A protein surface made of exposed tryptophans and small aliphatic side chains offers few hydrogen-bonding groups, so a partner must cover it closely while accommodating the polar residues at its rim. S-adenosyl-L-methionine hydrolase from Unyawovirus presented such a surface, formed by a helical face and the neighbouring strands and loops. It was addressed here with a 67-residue minibinder whose contacts came mainly from β-strands. All structures and binding changes described are computational predictions, not experimental observations.

Target sequence, possibly a single domain of the enzyme: MSHTKEPANIQYVLLSAFRASNTPLVNLTNHQALVESIEELGGCVIESTALTGCYLEEGQSWPSTEKTIRVRCDEPWQVANVVWLAWCYYEQECVLVYESQTHTASLQAPCEFTQIGTSQKAPKGYLNDSPAGAYTIDEHGEVWICR

Starting binder sequence: NTVYRHAPFTHRGDPFYLFSRQRGEERTFWLFRQSGAPVSVEPTDDPDVVIVRIDGEPVRVELERVR

Modelled complex:
């Protein structure tokens, strides 16, 4: 393993332990447990547990929200371990993965790999028009989208 | 109950990670990979063996049970 901080393939995994069928208390409990499970894997760095994943359905007044975790992985096998954990123990059926060098983002699910553009900051005023679709609010309040 | 299987493998120099979840008669696969090349997972009569097609090329993959 290199000691450098510039491996060619740094990947970030965005995932949640939330499920719509669970109560808020169960969701929060699962969120905390997922964070601990990722820490126990080793090798991955949890960069944030304070993201908010948002999805606004067309015609709706407000988004559904979930607590979202961002994990930095230096090697593909580390990403695979996080995905396996989320799927096997927390019943999560998709994750967002992006690469820091290209900003390329993919939505990954069982037997599906969908490139969804690049991860980028939303234009100023983006939320003023209540846009349908997915976005993430980071720990600094910045809105991120994939285009 | 639920049976999980997994297999890391390499195809043409690229890493792949196949996960399998079986709940009774239902089997679901997750092929984690680094690119969007067309893939499919074809089960066989042996629950520990599948054929993964990557860009049309078949790869025989043996999975390990996990608990």

In the starting model, binder Tyr17, Phe19 and Phe32 lay along the target helix, and binder Trp30 reached between that helix and the adjacent strands. Each design was compared with the parent sequence, meaning the best sequence obtained up to that point.

## Design 1: H6R/F32H

Given H6R/F32H, the variant was expected to surpass the parent sequence in binding by a wide margin. In the binder's first strand, His6 had made no steady contact, whereas Arg6 lay against target Trp84, a pairing that suits an arginine side chain and an indole ring. In the third strand, Phe32 had packed against target Val79, Ala80, Val83 and Gln108. His32 kept Val79 and Ala80, gave up Val83 and hydrogen-bonded to Gln108, plausibly fitting a boundary between nonpolar and polar surface.

Elsewhere, binder Phe19 picked up target Val83, and binder Arg67 formed a hydrogen bond to the backbone of target Cys88. The gain could not be assigned to either change alone, and both were carried forward.

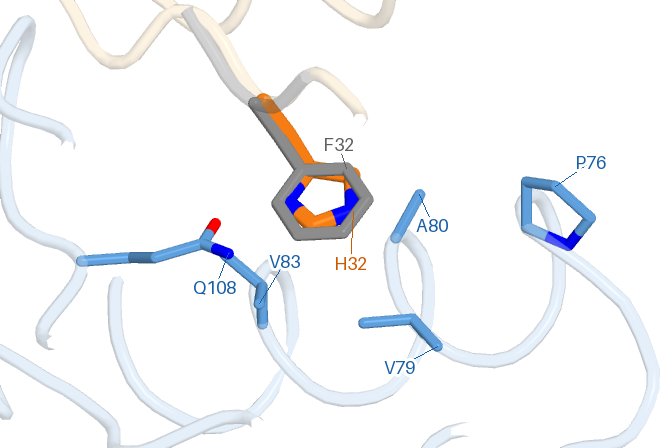
F32H beside target Val79, Ala80, Val83 and Gln108, with the old side chain in gray, the new one in orange and target residues in blue. In every panel, a dashed line is a polar contact in that particular model; the text counts only contacts that most of the models share.

## Design 2: F19K/F29G

Predicted affinity for the F19K/F29G variant fell sharply, and no reliable binding mode was found. Phe19, in the binder's second strand, had covered target Ala80, Val83, Trp84 and Trp87, where lysine would bring a charge into a nonpolar patch. Binder Phe29 had only grazed the target, but glycine may have destabilised the third strand. The parent sequence was retained.

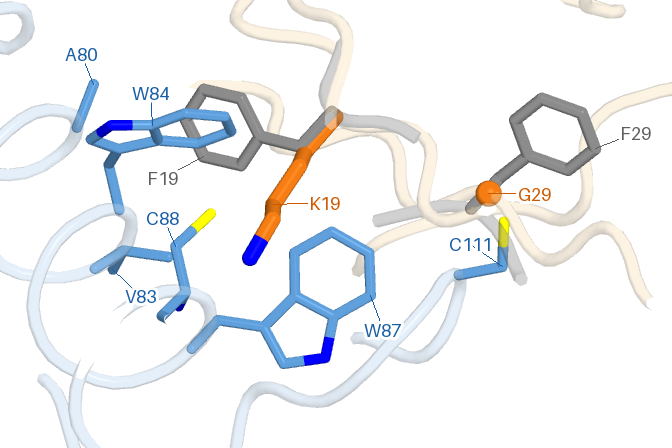
F19K/F29G laid onto the parent pose, near target Ala80, Val83, Trp84, Trp87 and Cys111.

## Design 3: Y17R/R33K

The sequence containing Y17R/R33K was modelled as binding much more loosely, with its placement left uncertain. Tyr17, in the binder's second strand, had rested on target Pro76, Trp77 and Ala80, a surface that arginine would probably match less well. In a binder loop, Arg33 had lain against target Phe113. Lysine preserves the charge there but lacks the flat guanidinium group that can stack on a ring.

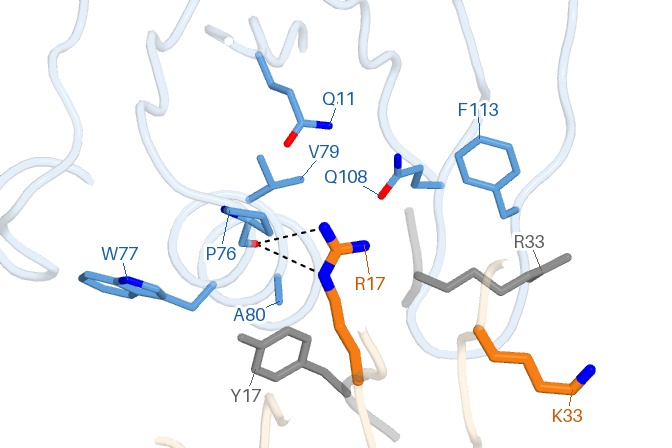
Y17R/R33K with target Pro76, Trp77, Ala80 and Phe113.

## Design 4: S20Y/R23G

Under S20Y/R23G, the predicted interaction was strongly disfavoured, and no trustworthy complex emerged. Both positions lie in the binder's second strand. Ser20 had made only marginal contact with target Trp87, and Arg23 had formed a salt bridge with target Glu91. Losing a peripheral ion pair need not be costly, so the bulk of tyrosine or the flexibility of glycine may instead have disturbed the strand.

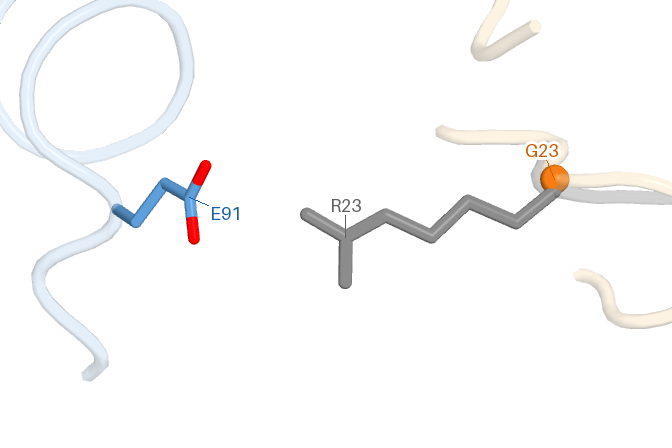
R23G laid onto the parent pose, beside target Glu91.

## Design 5: Y17W/R21A

Grafting Y17W/R21A onto the parent sequence greatly loosened its predicted grip and left the binding mode unresolved. Binder Arg21, in the second strand, had both packed against target Trp87 and paired with target Glu93, and alanine is too short for either role. Tryptophan kept binder position 17 aromatic, although its larger ring may have fitted poorly beside target Pro76 and Trp77.

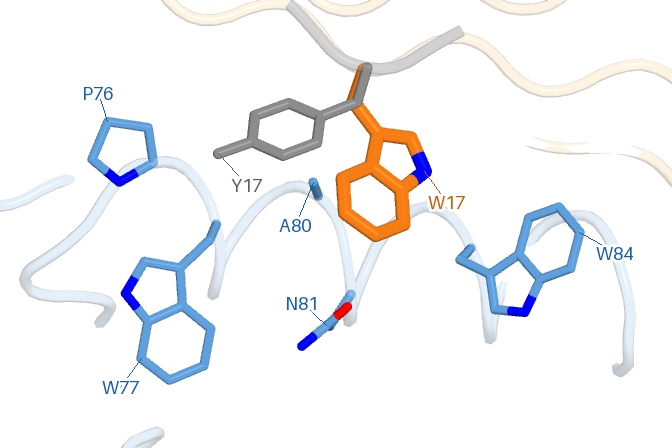
Y17W laid onto the parent pose, near target Pro76, Trp77, Ala80 and Trp84.

## Design 6: R21H/V41L

Given R21H/V41L, the variant was expected to fall far short of the parent sequence in binding, and it could not be positioned reliably. Histidine is shorter than binder Arg21 and mostly neutral, so it probably could not maintain the salt bridge to target Glu93. Val41, in the binder's fourth strand, had scarcely reached target Cys111, so the contacts said little about the effect of leucine.

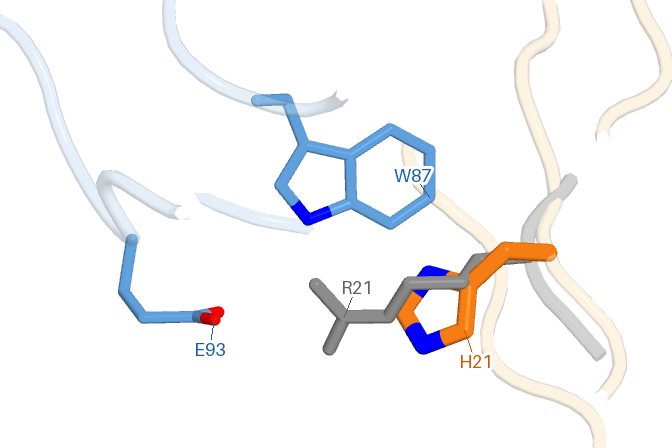
R21H laid onto the parent pose, with target Trp87 and Glu93.

## Design 7: S20H/W30L

Predicted affinity for the S20H/W30L variant dropped steeply, with no convincing arrangement of the complex. Trp30, in the binder's third strand, had spanned target Val83 and Trp87 on the helix, Glu93 and Cys94 in a loop, and Gln108, Ala109 and Pro110. Leucine is hydrophobic but probably too small to bridge these segments. Histidine also added bulk at binder position 20, which had been nearly out of contact.

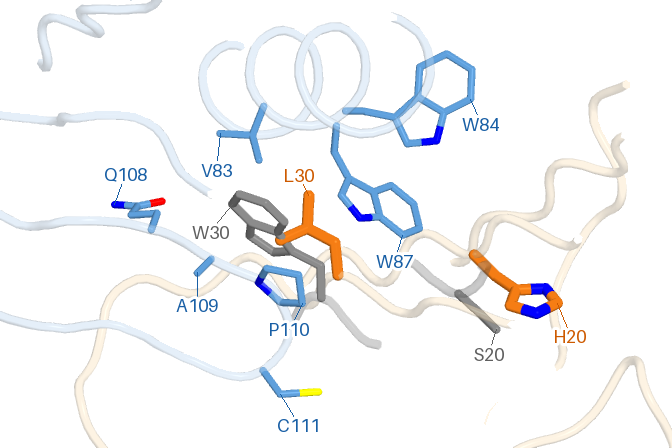
S20H/W30L with target Val83, Trp87, Gln108, Ala109 and Pro110.

## Design 8: R6G/R33N

The sequence containing R6G/R33N was predicted to bind far more loosely and had no well-defined orientation. Both changes removed a binder arginine from a target ring, Arg6 from Trp84 and Arg33 from Phe113. Glycine offers no side chain and asparagine only a short, neutral one, so both contacts were probably lost. Glycine may also have weakened the first strand.

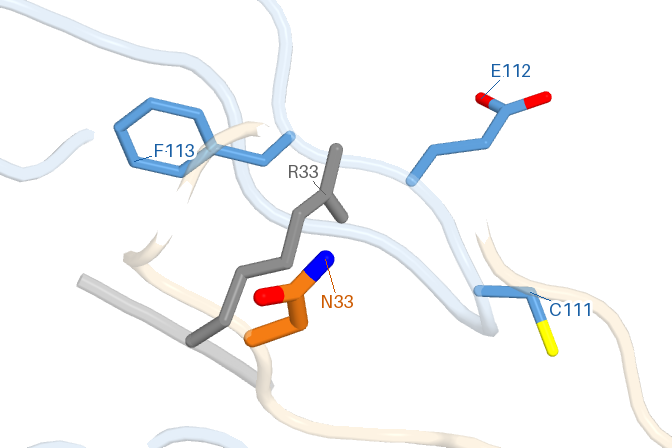
R33N with target Cys111, Glu112 and Phe113.

## Design 9: R23Y/V66W

Under R23Y/V66W, the modelled interaction was heavily disfavoured, and the binder's position became uncertain. Val66, in the binder's last strand, had packed against target Trp84, which binder Arg6 and Phe19 also touched. Tryptophan may have crowded this shared space. Tyrosine at binder position 23 could not pair ionically with target Glu91, but whether that mattered was unclear.

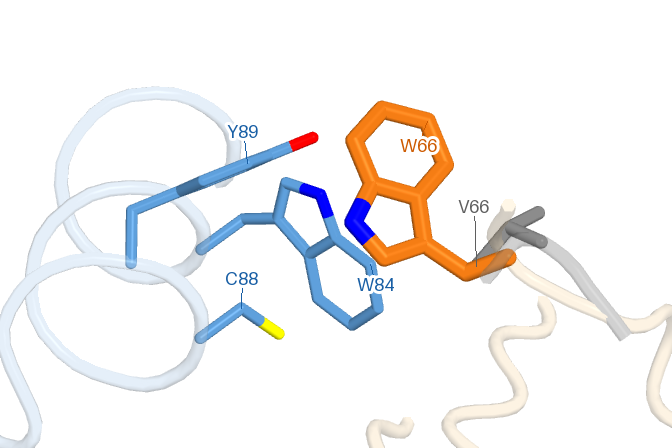
V66W laid onto the parent pose, near target Trp84, Cys88 and Tyr89.

## Design 10: F29V/V66A

Grafting F29V/V66A onto the parent sequence markedly weakened its computed hold, and no dependable complex was obtained. Alanine at binder position 66 would offer less surface to target Trp84 than valine had. Binder Phe29 had only brushed target Trp87, Pro110 and Cys111, so any cost of shrinking it may have arisen within the binder's own packing.

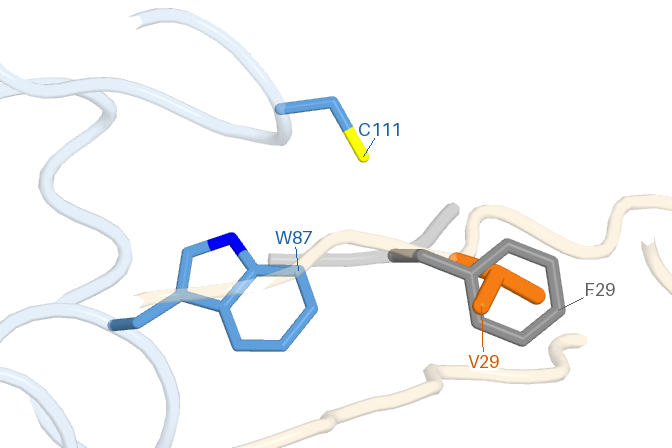
F29V laid onto the parent pose, near target Trp87 and Cys111.

## Design 11: R33E/S35I

Given R33E/S35I, the variant was expected to bind much less well than the parent sequence, and its docking was ambiguous. Both changes lay in the binder loop facing target Phe113, which Arg33 had packed against and Ser35 had hardly contacted. Glutamate is a poor partner for an aromatic face and might be repelled by target Glu112, while branched isoleucine may have constrained the loop.

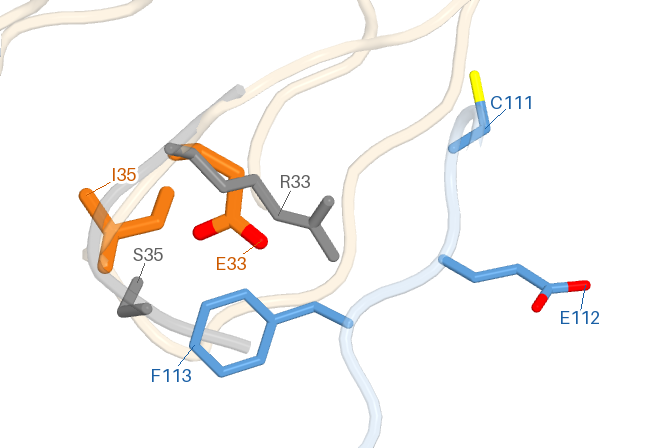
R33E/S35I laid onto the parent pose, with target Cys111, Glu112 and Phe113.

## Design 12: Y4L/R23K

Predicted affinity for the Y4L/R23K variant rose. In the binder's first strand, Tyr4 had packed against target Trp84 and Cys88. Leu4 kept both and added Tyr89, suggesting that an aliphatic side chain fitted well at this end of the helix. Binder Lys23 made no steady contact, so the salt bridge to target Glu91 was dispensable in this setting.

Binder Arg21 gained a hydrogen bond to the backbone of target Trp87 and packing against Cys88. Binder Arg67 lost its hydrogen bond to target Cys88 and its packing against Tyr89. Neither change was examined alone, and both entered the new parent sequence.

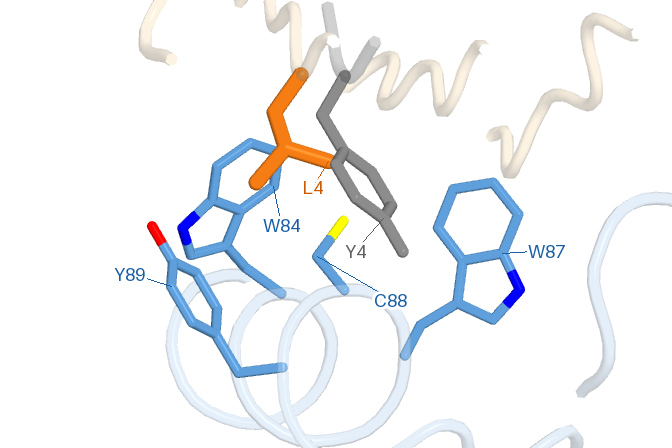
Y4L with target Trp84, Trp87, Cys88 and Tyr89.

## Design 13: R21Y/S35K

The sequence containing R21Y/S35K was computed to bind much more weakly and lacked a credible bound arrangement. In the new parent sequence, Arg21 combined packing on target Trp87 and Cys88, a backbone hydrogen bond and the Glu93 salt bridge. Tyrosine might preserve some packing but, like alanine and histidine, would not supply arginine's charge. The slight contact of binder Ser35 did not explain what lysine contributed.

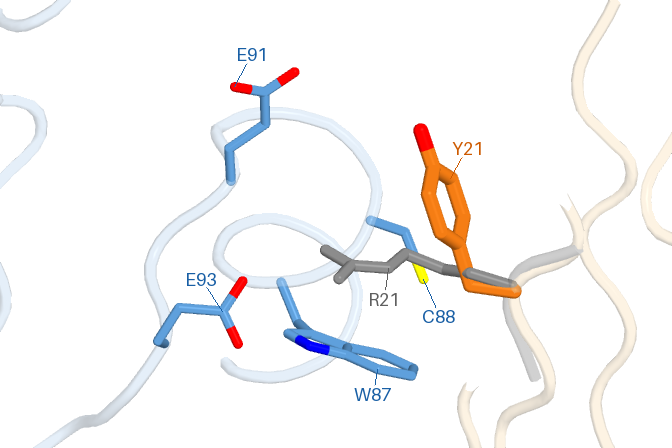
R21Y laid onto the parent pose, with target Trp87, Cys88, Glu91 and Glu93.

## Design 14: F29V/R67Y

Under F29V/R67Y, the predicted interaction was severely disfavoured, and the complex could not be modelled with confidence. Binder Phe29 and the terminal Arg67 had both been at the fringe of the interface, the latter near target Tyr89, so lost contacts did not account for the result. The recurrence of F29V from Design 10 hinted at a structural role for the phenylalanine without establishing one.

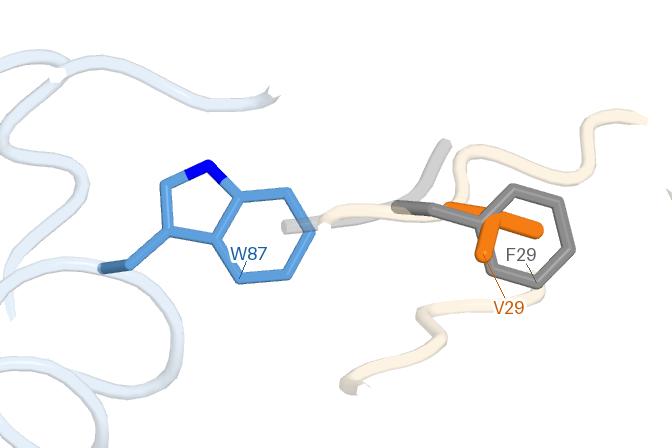
F29V laid onto the parent pose, beside target Trp87.

## Design 15: S20W/H32M

Grafting S20W/H32M onto the parent sequence substantially loosened its predicted grip, leaving no clear binding mode. Methionine at binder position 32 could in principle cover target Val79 and Ala80, but it lacks a ring and would hardly replace the hydrogen bond from His32 to target Gln108. Tryptophan, like tyrosine and histidine before it, may have been too large for binder position 20.

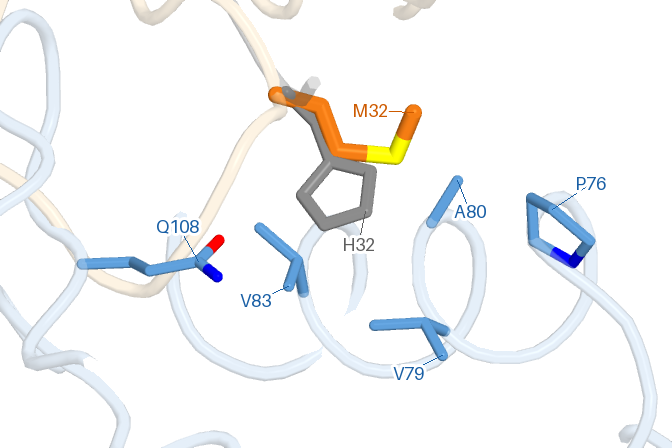
H32M laid onto the parent pose, with target Val79, Ala80, Val83 and Gln108.

## Design 16: R6F/H32E

Given R6F/H32E, the variant was expected to trail the parent sequence badly in binding, and no placement was convincing. Glutamate at binder position 32 could accept a hydrogen bond from target Gln108, but would put a charge against nonpolar Val79 and Ala80. Phenylalanine at binder position 6 might pack against target Trp84, though with less reach and flexibility than arginine.

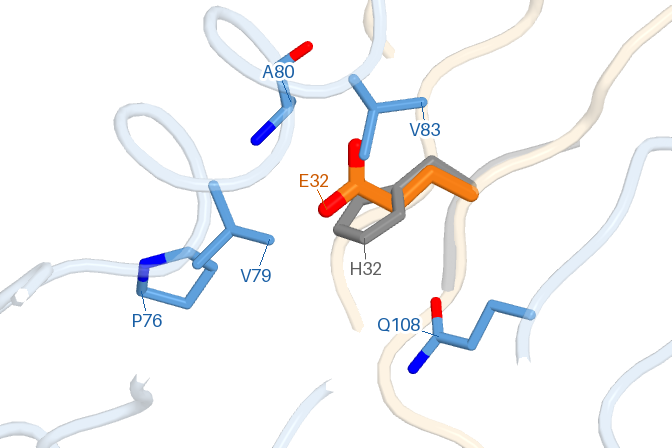
H32E laid onto the parent pose, with target Val79, Ala80, Val83 and Gln108.

## Design 17: L4V/F19L

Predicted affinity for the L4V/F19L variant declined greatly, and its bound geometry was unreliable. Both changes kept hydrophobic character while reducing size. Valine at binder position 4 may have fallen short of target Trp84, Cys88 and Tyr89. Leucine at binder position 19 probably covered less of the patch from target Ala80 to Trp87 than the phenyl ring had.

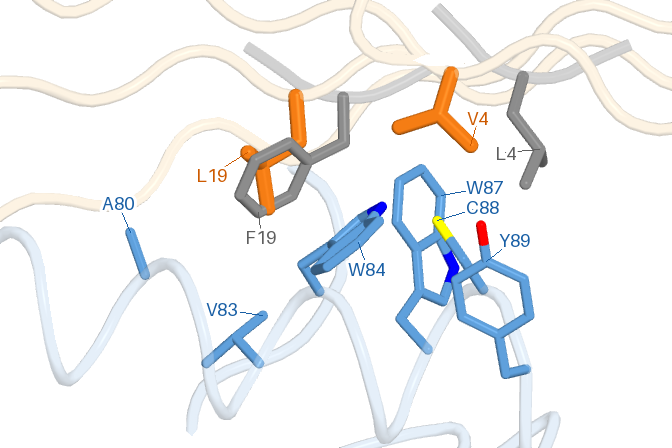
L4V/F19L with target Ala80, Val83, Trp84, Trp87, Cys88 and Tyr89.

## Design 18: Y17M/W30I

The sequence containing Y17M/W30I was modelled as binding far less tightly, without a secure position on the target. Binder Tyr17 had packed against target Pro76, Trp77 and Ala80 and, in this parent sequence, hydrogen-bonded to the Trp77 backbone. Methionine has neither the ring nor the hydroxyl. Isoleucine, like leucine, probably left much of the space occupied by binder Trp30 unfilled.

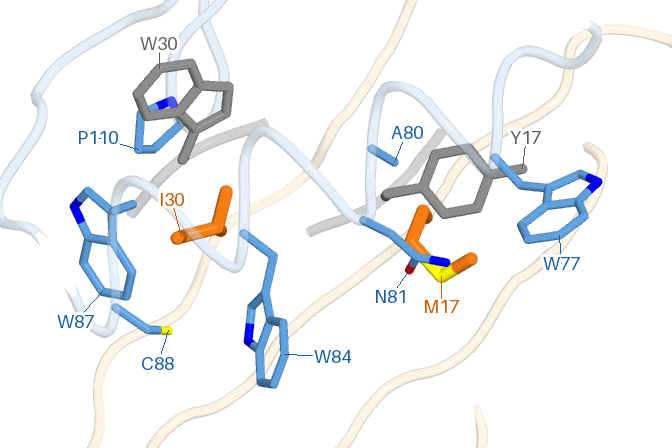
Y17M/W30I with target Trp77, Ala80, Trp84, Trp87 and Pro110.

## Design 19: Y17H/S35L

Under Y17H/S35L, the computed interaction was strongly disfavoured, and the binding mode remained undetermined. Histidine kept a ring at binder position 17, but a smaller, more polar one that may not have reached the target Trp77 backbone. Leucine replaced binder Ser35 at the edge of target Phe113, where the contacts offered no explanation.

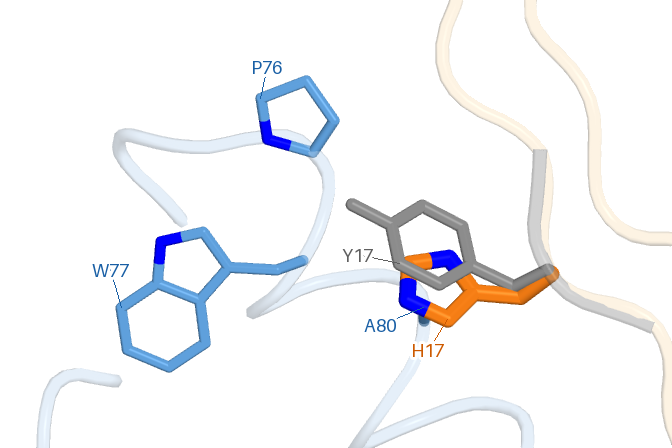
Y17H laid onto the parent pose, with target Pro76, Trp77 and Ala80.

## Final sequence and preferences of the site

The best sequence overall was that of Design 12, which carried Y4L/H6R/R23K/F32H. It was predicted to bind far better than the starting binder, through a confidently modelled interface.

Final binder sequence: NTVLRRAPFTHRGDPFYLFSRQKGEERTFWLHRQSGAPVSVEPTDDPDVVIVRIDGEPVRVELERVR

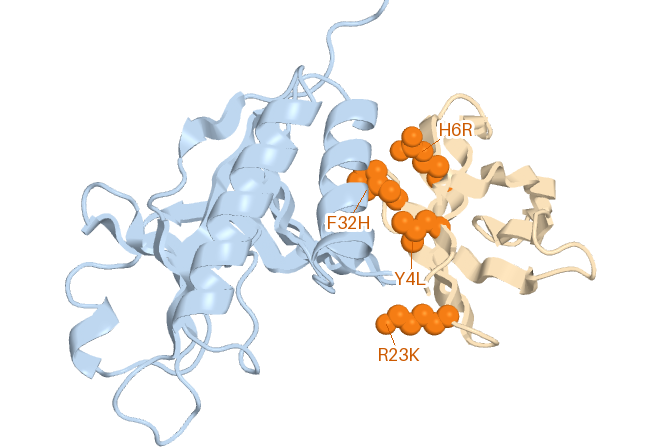
The whole final complex, with the target in pale blue, the binder in pale orange and the side chains that differ from the start as orange spheres.

The predictions favoured an aromatic core on the binder: Tyr17 against target Pro76 and Trp77, Phe19 over the middle of the helix, and Trp30 between the helix and the neighbouring strands. Around target Trp84 they favoured binder Leu4, Arg6 and Val66. At the rim they favoured side chains that combine packing with polar or cationic character, namely binder Arg21 at target Trp87 and Glu93, binder His32 at target Gln108, and binder Arg33 at target Phe113. Binder Pro15 and Gln34, never varied, covered target Pro76, with Gln34 also hydrogen-bonding to target Gln11.

Because every design paired its changes, these preferences remained inferences. The predictions argued against shrinking the core aromatics, placing charge on the nonpolar helical face, or replacing binder Arg21 or Arg33. They also argued against enlarging binder Ser20 or Ser35 and reducing Phe29, although these residues had little contact with the target. The salt bridge to target Glu91, by contrast, was not required.